The target was the PUA domain of glutamate 5-kinase 1 from Mesorhizobium japonicum.

Target sequence: AGRLTVDAGAVGALASGKSLLPAGVKLVSGNFSRGDTVAILSPDGREIARGLVAYDAADAVRIAGLKTAEIETVLGYE

Starting nanobody, numbered sequentially rather than by an antibody scheme: QVQLVETGGGLVQPGGSLRLSCTASGFTFSFYDMNWVRQAPGKGLEWLSGINPGGSYASYADSVKGRFTISRDNAKNTLYLQMNSLQPDDTAVYFCARDKDIVLIQTDHDIDYWGQGTQVTVSS

In silico complex, binder last:
């Protein structure tokens, strides 16, 4: 089972119905594939939501904390 | 530069079907959530459907659920909308649209690029 630990800004964004961006992810835990349901955890480890993930665990680790432009470089040119 | 080019619009009778295509260039298509949006004459924009980067998860507005199917072919950089059971109130310009950010969990849509649109007209 996969888990994404997010920062406080991302907790607020998810509470208001916004998408979870890689920039708001502090830790990727467990194994998962694209389309799997993963748990979303607050900084203190409490599960606050669940959602369908757009990337597998390996790619999620590579892009956690990055902004869109950085992600395109990391994933697009290798 | 980012380009989105819609094709496949036209005139169709009520009850008919059309398939729209959108060819993307200037960005890595497979990394972005993609959407279809329409604008009926004299009306605002209406979000219709979205699809995640891998193509495995799609969402639909209630007004089109069960009649429209979004899909994508990342090898061809193409987004599709299959429209069935078309009615006169589906008459609109249909736009292909890209979400602004690469997202891990899709919950909303924040569009930054649009195509020029393709006209769909449903009338007898």
């Amino acid at each position: 089972a996969g888990r994404l630990t997010v920062d406080a800004g991302a907790v607020g964004a998810l509470a208001s119905g916004k998408s979870l961006l890689p920039a708001g992810v502090k830790l990727v835990s467990g194994n998962f594939s694209r389309g799997d349901t993963v748990a979303i955890l607050s900084p203190d480890g409490r599960e606050i939501a669940r959602g369908l993930v757009a990337y597998d665990a390996a790619d999620a680790v590579r892009i956690a904390g990055l902004k869109t432009a950085e992600i395109e470089t990391v994933l697009g040119y290798e | 530069q980012v380009q989105l080019v819609e094709t496949g619009g036209g005139l169709v009778q009520p009850g008919g079907s059309l398939r729209l295509s959108c060819t993307a260039s200037g960005f890595t298509f497979s990394f972005y959530d993609m959407n279809w949006v329409r604008q009926a004459p004299g009306k605002g924009l209406e979000w219709l459907s979205g699809i995640n980067p891998g193509g495995s998860y799609a969402s639909y507005a209630d007004s089109v659920k069960g009649r429209f199917t979004i899909s994508r072919d990342n090898a061809k950089n193409t987004l599709y909308l299959q429209m069935n059971s078309l009615q006169p109130d589906d008459t609109a310009v249909y736009f292909c649209a890209r979400d602004k950010d690469i997202v891990l969990i899709q919950t909303d849509h924040d569009i930054d690029y649009w195509g020029q649109g393709t006209q769909v007209t449903v009338s007898s």

All structures and outcomes were computed predictions, and none was measured in the laboratory.

## Mutant 1: S56D

S56D, in CDR2, likely favored complex formation, although the predicted gain was slight. Neither the starting design nor the mutant could be placed reliably on the target, so no contact explained the difference. The mutant became the running best.

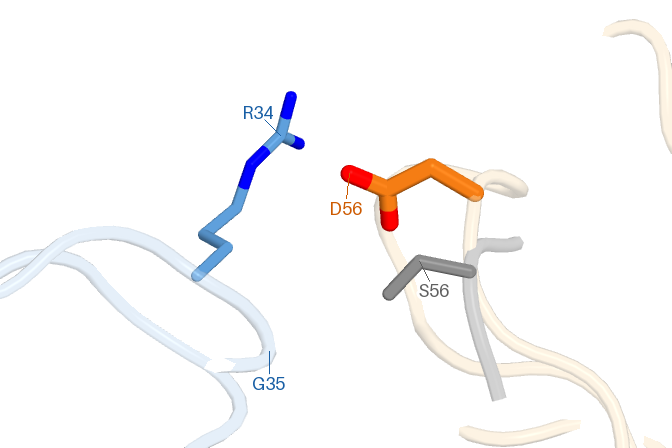
The S56D edit near target R34 and G35, with the old side chain in gray, the new one in orange and target residues in blue. These views use one predicted model apiece and draw its polar contacts as dashes; the discussion ignores those that don't recur across predictions.

## Mutant 2: T107I

For T107I, in CDR3, predicted binding improved relative to the running best. The nanobody now adopted a credible position, with I107 lying against the target loop of G17, K18 and S19 and its backbone hydrogen-bonded to S19. Isoleucine retains the branched shape of threonine but offers more nonpolar surface, which may have fitted this loop more closely. The edit was carried forward.

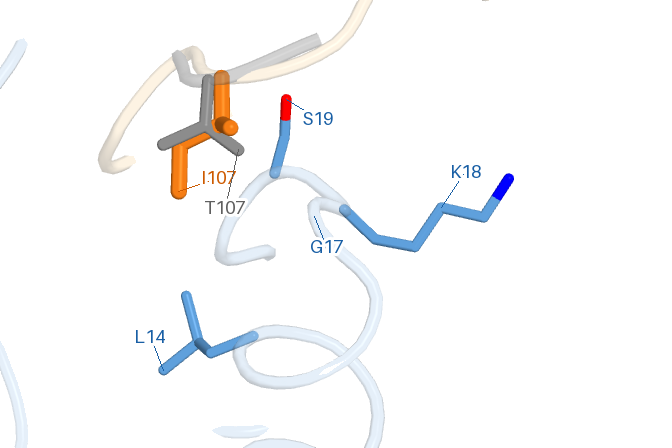
The T107I edit with target L14, G17, K18 and S19.

## Mutant 3: V103S and D108S

Our calculations indicated that V103S and D108S, both in CDR3, together disfavored complex formation. Binder V103 had rested against target S19 and L21, whereas serine only grazed that region. Binder S108 preserved the aspartate's contact with target K18 and its hydrogen bonds to S19. The contacts thus pointed to lost packing at position 103, although this mutant alone could not separate the edits. Neither was kept.

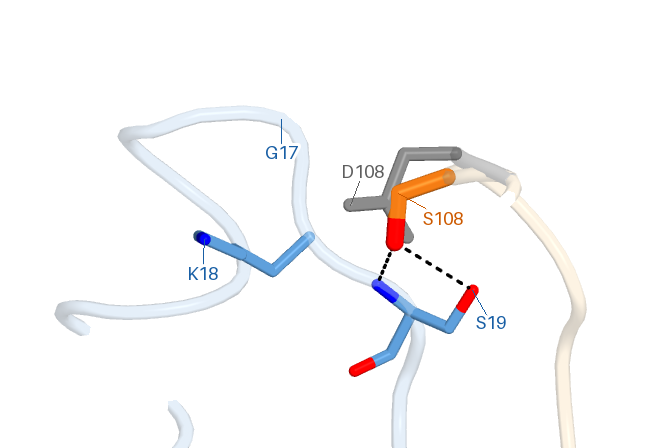
The D108S edit with target G17, K18 and S19.

## Mutant 4: D108S

Under D108S alone, the modelled affinity did not move appreciably. Serine again reproduced the contacts with target K18 and S19, suggesting that a negative charge was dispensable here in this design. By inference, V103S had caused the preceding loss. The running best retained D108.

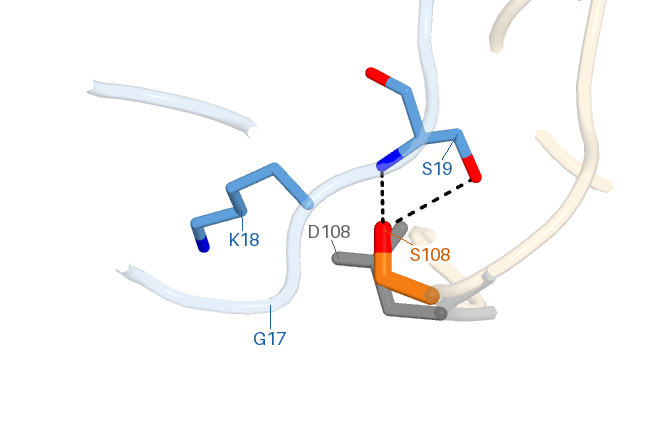
The single D108S edit beside target G17, K18 and S19.

## Mutant 5: Y57T and I111F

Once Y57T and I111F were introduced, binding was expected to stay level with the running best. In CDR2, Y57 had leaned on target L52, while the shorter threonine merely brushed L52 and G35. In CDR3, neither residue at position 111 engaged the target consistently. Contacts gained elsewhere, including that of binder D56 with target R34, may have offset those lost. The pair was not adopted.

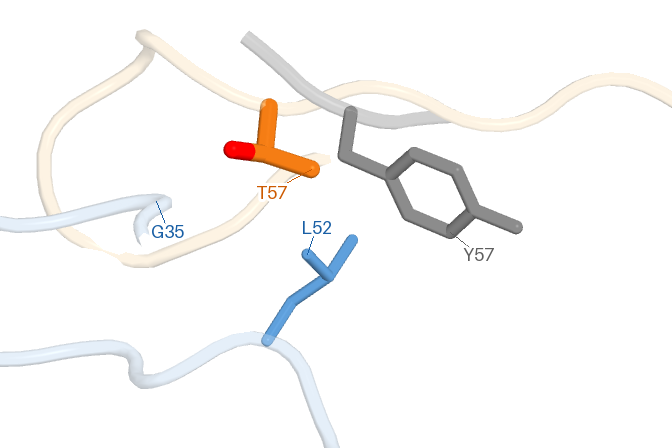
The Y57T edit with target G35 and L52.

## Mutant 6: I105P

I105P, in CDR3, was predicted to disfavor complex formation strongly. Binder I105 had nestled among target L4, L20, I40, G51 and L52 and shared a backbone hydrogen bond with L20. With proline, no dependable binding arrangement emerged. Proline lacks an amide hydrogen and restricts the backbone, so it plausibly disrupted both the pairing and the hydrophobic fit. The edit was discarded.

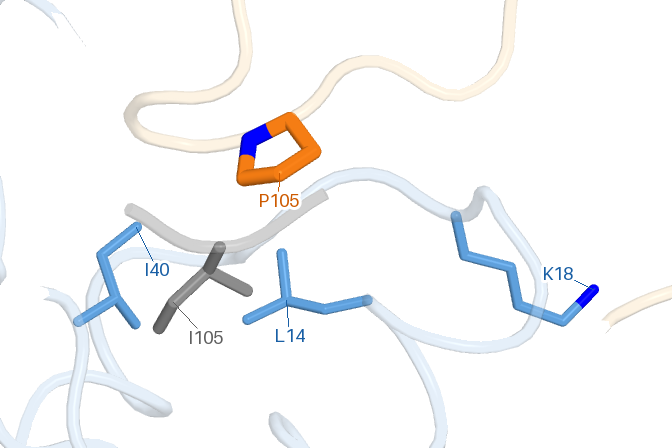
The I105P edit, with the old binder laid onto the new pose, and target L14, K18 and I40.

## Mutant 7: G54W and D56Y

For the CDR2 pair G54W and D56Y, computed binding improved slightly over the running best. Binder G54 and D56 had each made only glancing contact with target R34. The new tryptophan spread across target R34, G35, V53 and A54, whereas the tyrosine scarcely reached G35. The broad indole ring seemed the likelier contributor, but the two effects were not separated here. Both edits entered the running best.

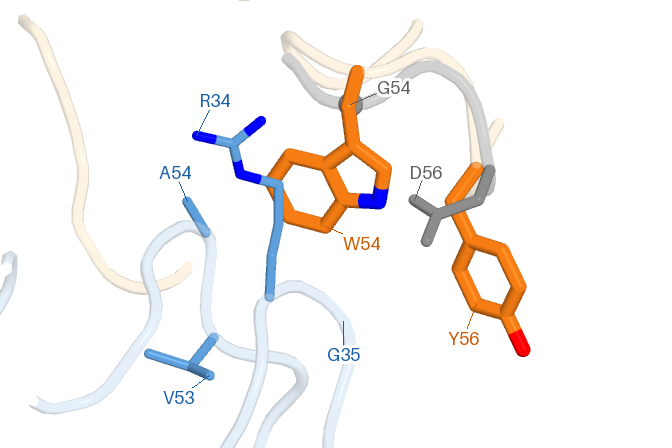
The G54W and D56Y edits with target R34, G35, V53 and A54.

## Mutant 8: W54G

The calculations indicated that the reversion W54G disfavored complex formation. Glycine gave up the tryptophan's coverage of target R34, G35, V53 and A54, leaving a faint contact with R34. Binder Y56 gained contact with that arginine and a hydrogen bond to the backbone of target G35, but these apparently did not compensate. This single edit supported a contribution from the W54 side chain, which was retained.

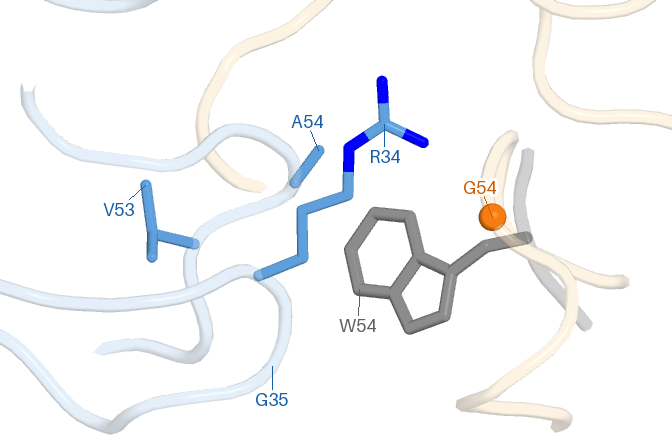
The W54G edit with target R34, G35, V53 and A54.

## Mutant 9: W54I

Under W54I, the predicted affinity remained about the same. Of the tryptophan's partners, isoleucine kept only target R34, while binder Y56 settled against target R34 and G35, and binder L104 reached target A60. An aromatic ring therefore seemed unnecessary in this background, provided that a substantial nonpolar side chain met the arginine. The running best kept W54.

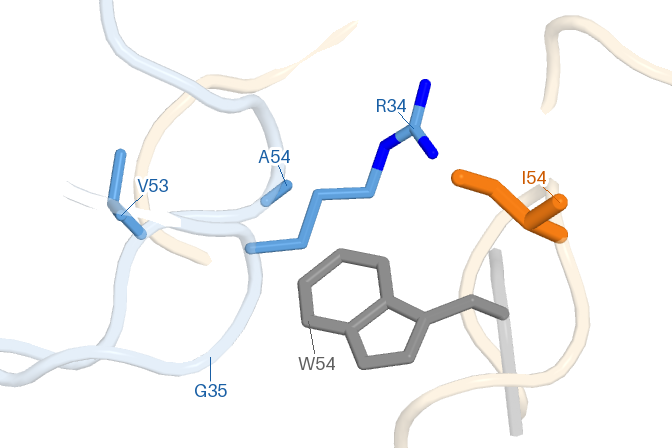
The W54I edit with target R34, G35, V53 and A54.

## Mutant 10: Y56D

With Y56D in place, binding was expected to increase relative to the running best. The tyrosine's marginal contact with target G35 gave way to a salt bridge between D56 and target R34, and binder W54 gained contact with target Y55. Aspartate had not formed this bridge when position 54 was glycine, so the tryptophan may have helped to align the charged pair. The mutant became the running best, carrying W54, D56 and I107.

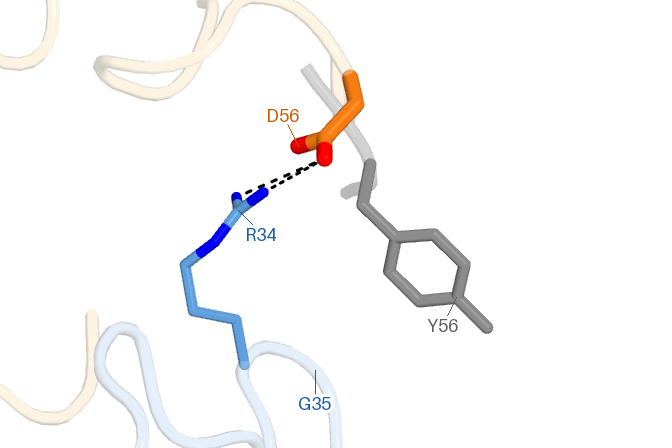
The Y56D edit with target R34 and G35.

## Mutant 11: W54G and D56S

W54G and D56S together likely disfavored complex formation, and the computed loss was large. Removing the tryptophan reduced its contacts with target R34, A54 and Y55 to a light touch on R34. Serine could not replace the aspartate's salt bridge and found no stable partner. CDR2 thus lost both packing and charge pairing around the same arginine, which probably accounted for the size of the effect. Both reversions were rejected.

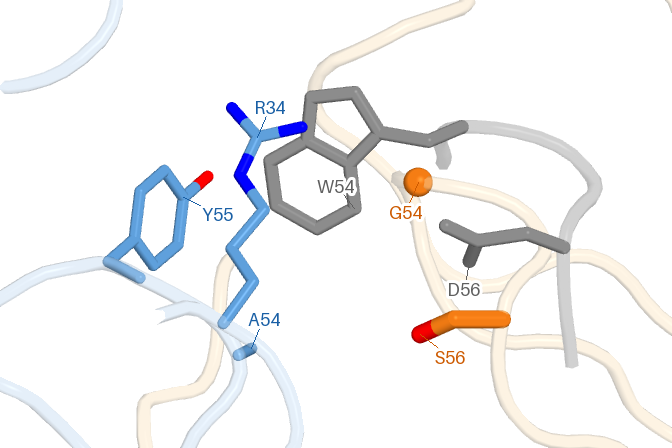
The W54G and D56S edits with target R34, A54 and Y55.

## Mutant 12: Y57T

For Y57T alone, predicted binding persisted essentially unchanged. In this running best, binder Y57 no longer had a lasting contact with the target, and threonine made none either. The position appeared to lie outside the working interface despite being next to D56. The edit was not carried forward.

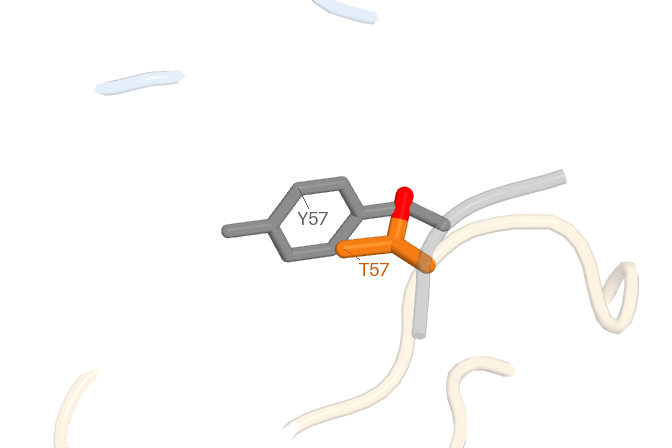
The Y57T edit, with no target residue close enough to be drawn.

## Mutant 13: W54G and V103A

Our calculations indicated that combining W54G with V103A disfavored association with the target. Alanine only skimmed the surface around target S19 and L21, where valine had sat closely. Glycine again forfeited the tryptophan's packing, and the salt bridge from binder D56 to target R34 disappeared although the aspartate remained. This agreed with a supporting role for W54, but the loss could not be apportioned between the edits. Neither was retained.

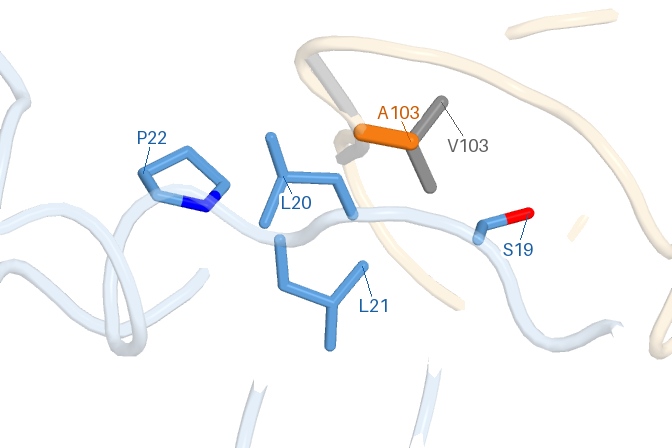
The V103A edit with target S19, L20, L21 and P22.

## Mutant 14: F31Y

Under F31Y, in CDR1, the modelled affinity moved downward. Tyrosine preserved the phenylalanine's contacts with the helical target residues E72 and L75 and added hydrogen bonds to the backbone of L75 and G76. These contacts did not explain the decline, although the new bonds may not have repaid the cost of removing water from the hydroxyl. F31 stayed in the running best.

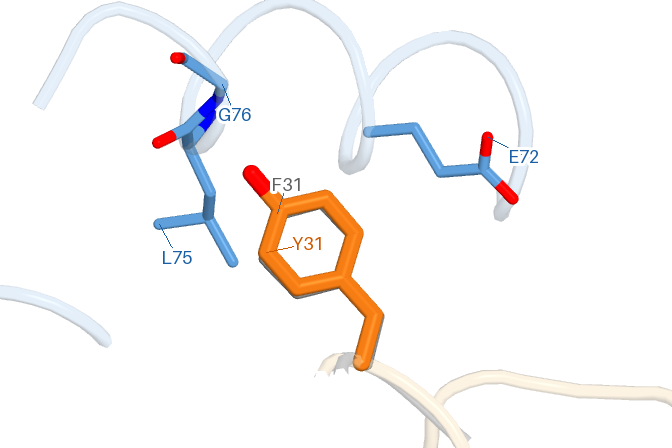
The F31Y edit with target E72, L75 and G76.

## Mutant 15: L104F

Once L104F was made in CDR3, binding was expected to match that of the running best. Leucine had contacted target P22, V53 and Y55. Phenylalanine lost V53 but extended to target L4, L20, V25, A60, I63 and A64, and the backbone hydrogen bonds with target L20 and A54 survived. This hydrophobic pocket apparently accepted the larger residue without rewarding it, so the running best retained L104.

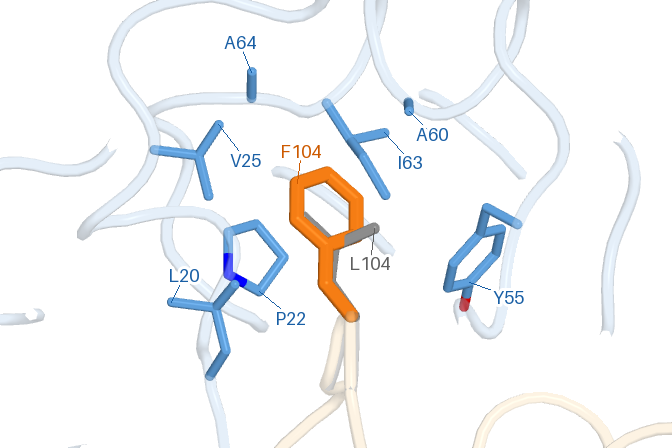
The L104F edit with target L20, P22, V25, Y55, A60, I63 and A64.

## Mutant 16: I107T

The reversion I107T was predicted to disfavor complex formation. Threonine maintained the contacts with target G17 and K18 and the backbone hydrogen bond to S19, but no longer fitted closely against S19. Together with mutant 2, this suggested that the advantage of isoleucine lay in fuller side-chain contact with the loop. I107 was kept.

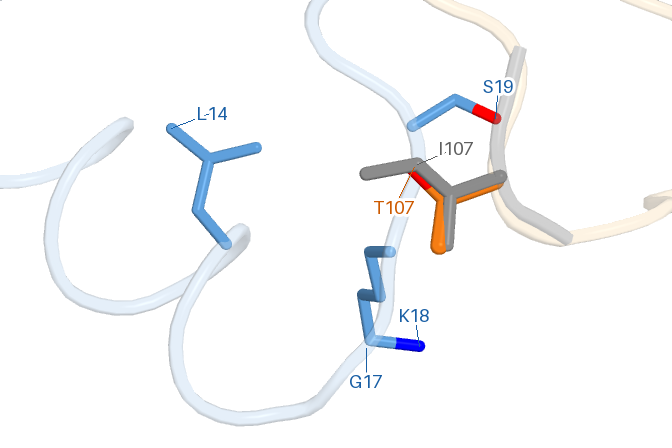
The I107T edit with target L14, G17, K18 and S19.

## Mutant 17: I105V

For I105V, computed binding probably deteriorated relative to the running best. Valine retained the backbone pairing with target L20 and the contacts with L20 and G51, but it met target L52 instead of I40. Being one carbon smaller, it may have filled this hydrophobic site less completely. The edit was not adopted.

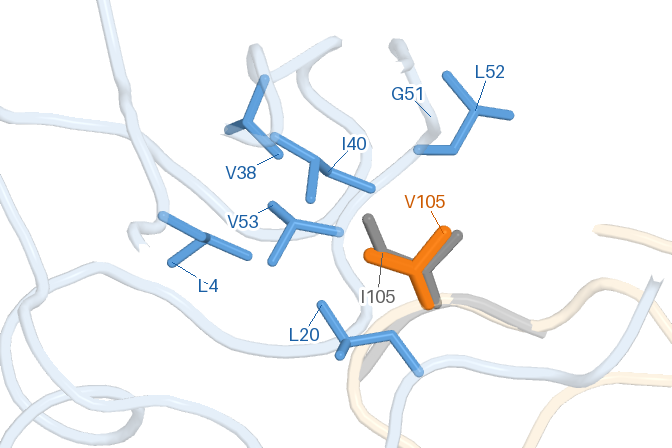
The I105V edit with target L4, L20, V38, I40, G51, L52 and V53.

## Mutant 18: I105E

Under I105E, the predicted affinity fell sharply. Isoleucine had occupied the site formed by target L20, I40 and G51, whereas the glutamate mutant could not be positioned with any certainty. Burying a carboxylate in such nonpolar surroundings would be costly, an interpretation consistent with valine having preserved the binding arrangement. The running best was unchanged.

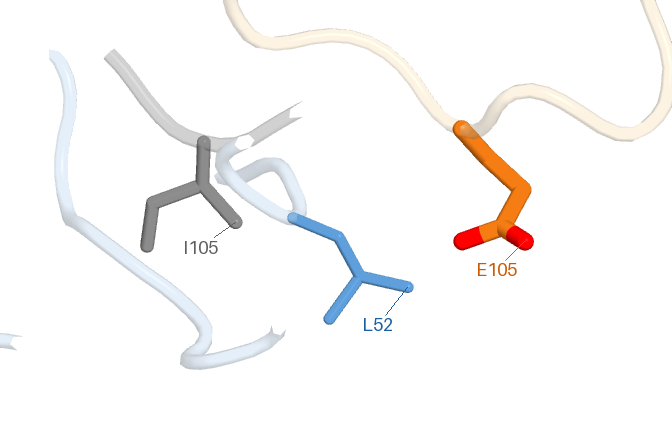
The I105E edit, with the old binder laid onto the new pose, and target L52.

## The final design and the preferences of the target

The best design overall was mutant 10, which differed from the start by G54W, S56D and T107I. Its predicted binding was far better than that of the starting nanobody, and its interface was modelled with moderate confidence.

Final sequence: QVQLVETGGGLVQPGGSLRLSCTASGFTFSFYDMNWVRQAPGKGLEWLSGINPWGDYASYADSVKGRFTISRDNAKNTLYLQMNSLQPDDTAVYFCARDKDIVLIQIDHDIDYWGQGTQVTVSS

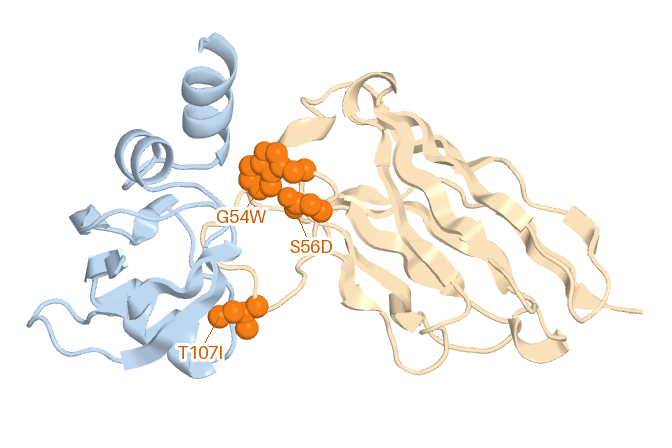
The whole final complex, with the target in pale blue, the binder in pale orange and the side chains that differ from the start as orange spheres.

The predictions favored a hydrophobic CDR3 whose backbone paired with target L20 and A54. Binder position 105 appeared particularly demanding, with isoleucine preferred for the site beside target I40. Position 104 accepted leucine or phenylalanine, position 107 favored isoleucine over threonine, and position 103 seemed to prefer valine to smaller residues, although it was only changed in paired edits. Binder D108 hydrogen-bonded to target S19 and formed a salt bridge with K18 in the final model, yet serine had served about as well in an earlier background.

In CDR2, the predictions favored a bulky nonpolar residue at position 54 together with aspartate at 56, offering target R34 both a packing surface and an opposite charge. In CDR1, they favored phenylalanine at position 31 against target E72 and L75. Binder Y32, D101 and I102 also contacted the target but were never varied, while the edits at positions 57 and 111 made little difference.

The changes to avoid, according to the predictions, were glycine at binder position 54, tyrosine at 31, smaller side chains at 107 and probably at 103 and 105, and above all proline or glutamate at 105.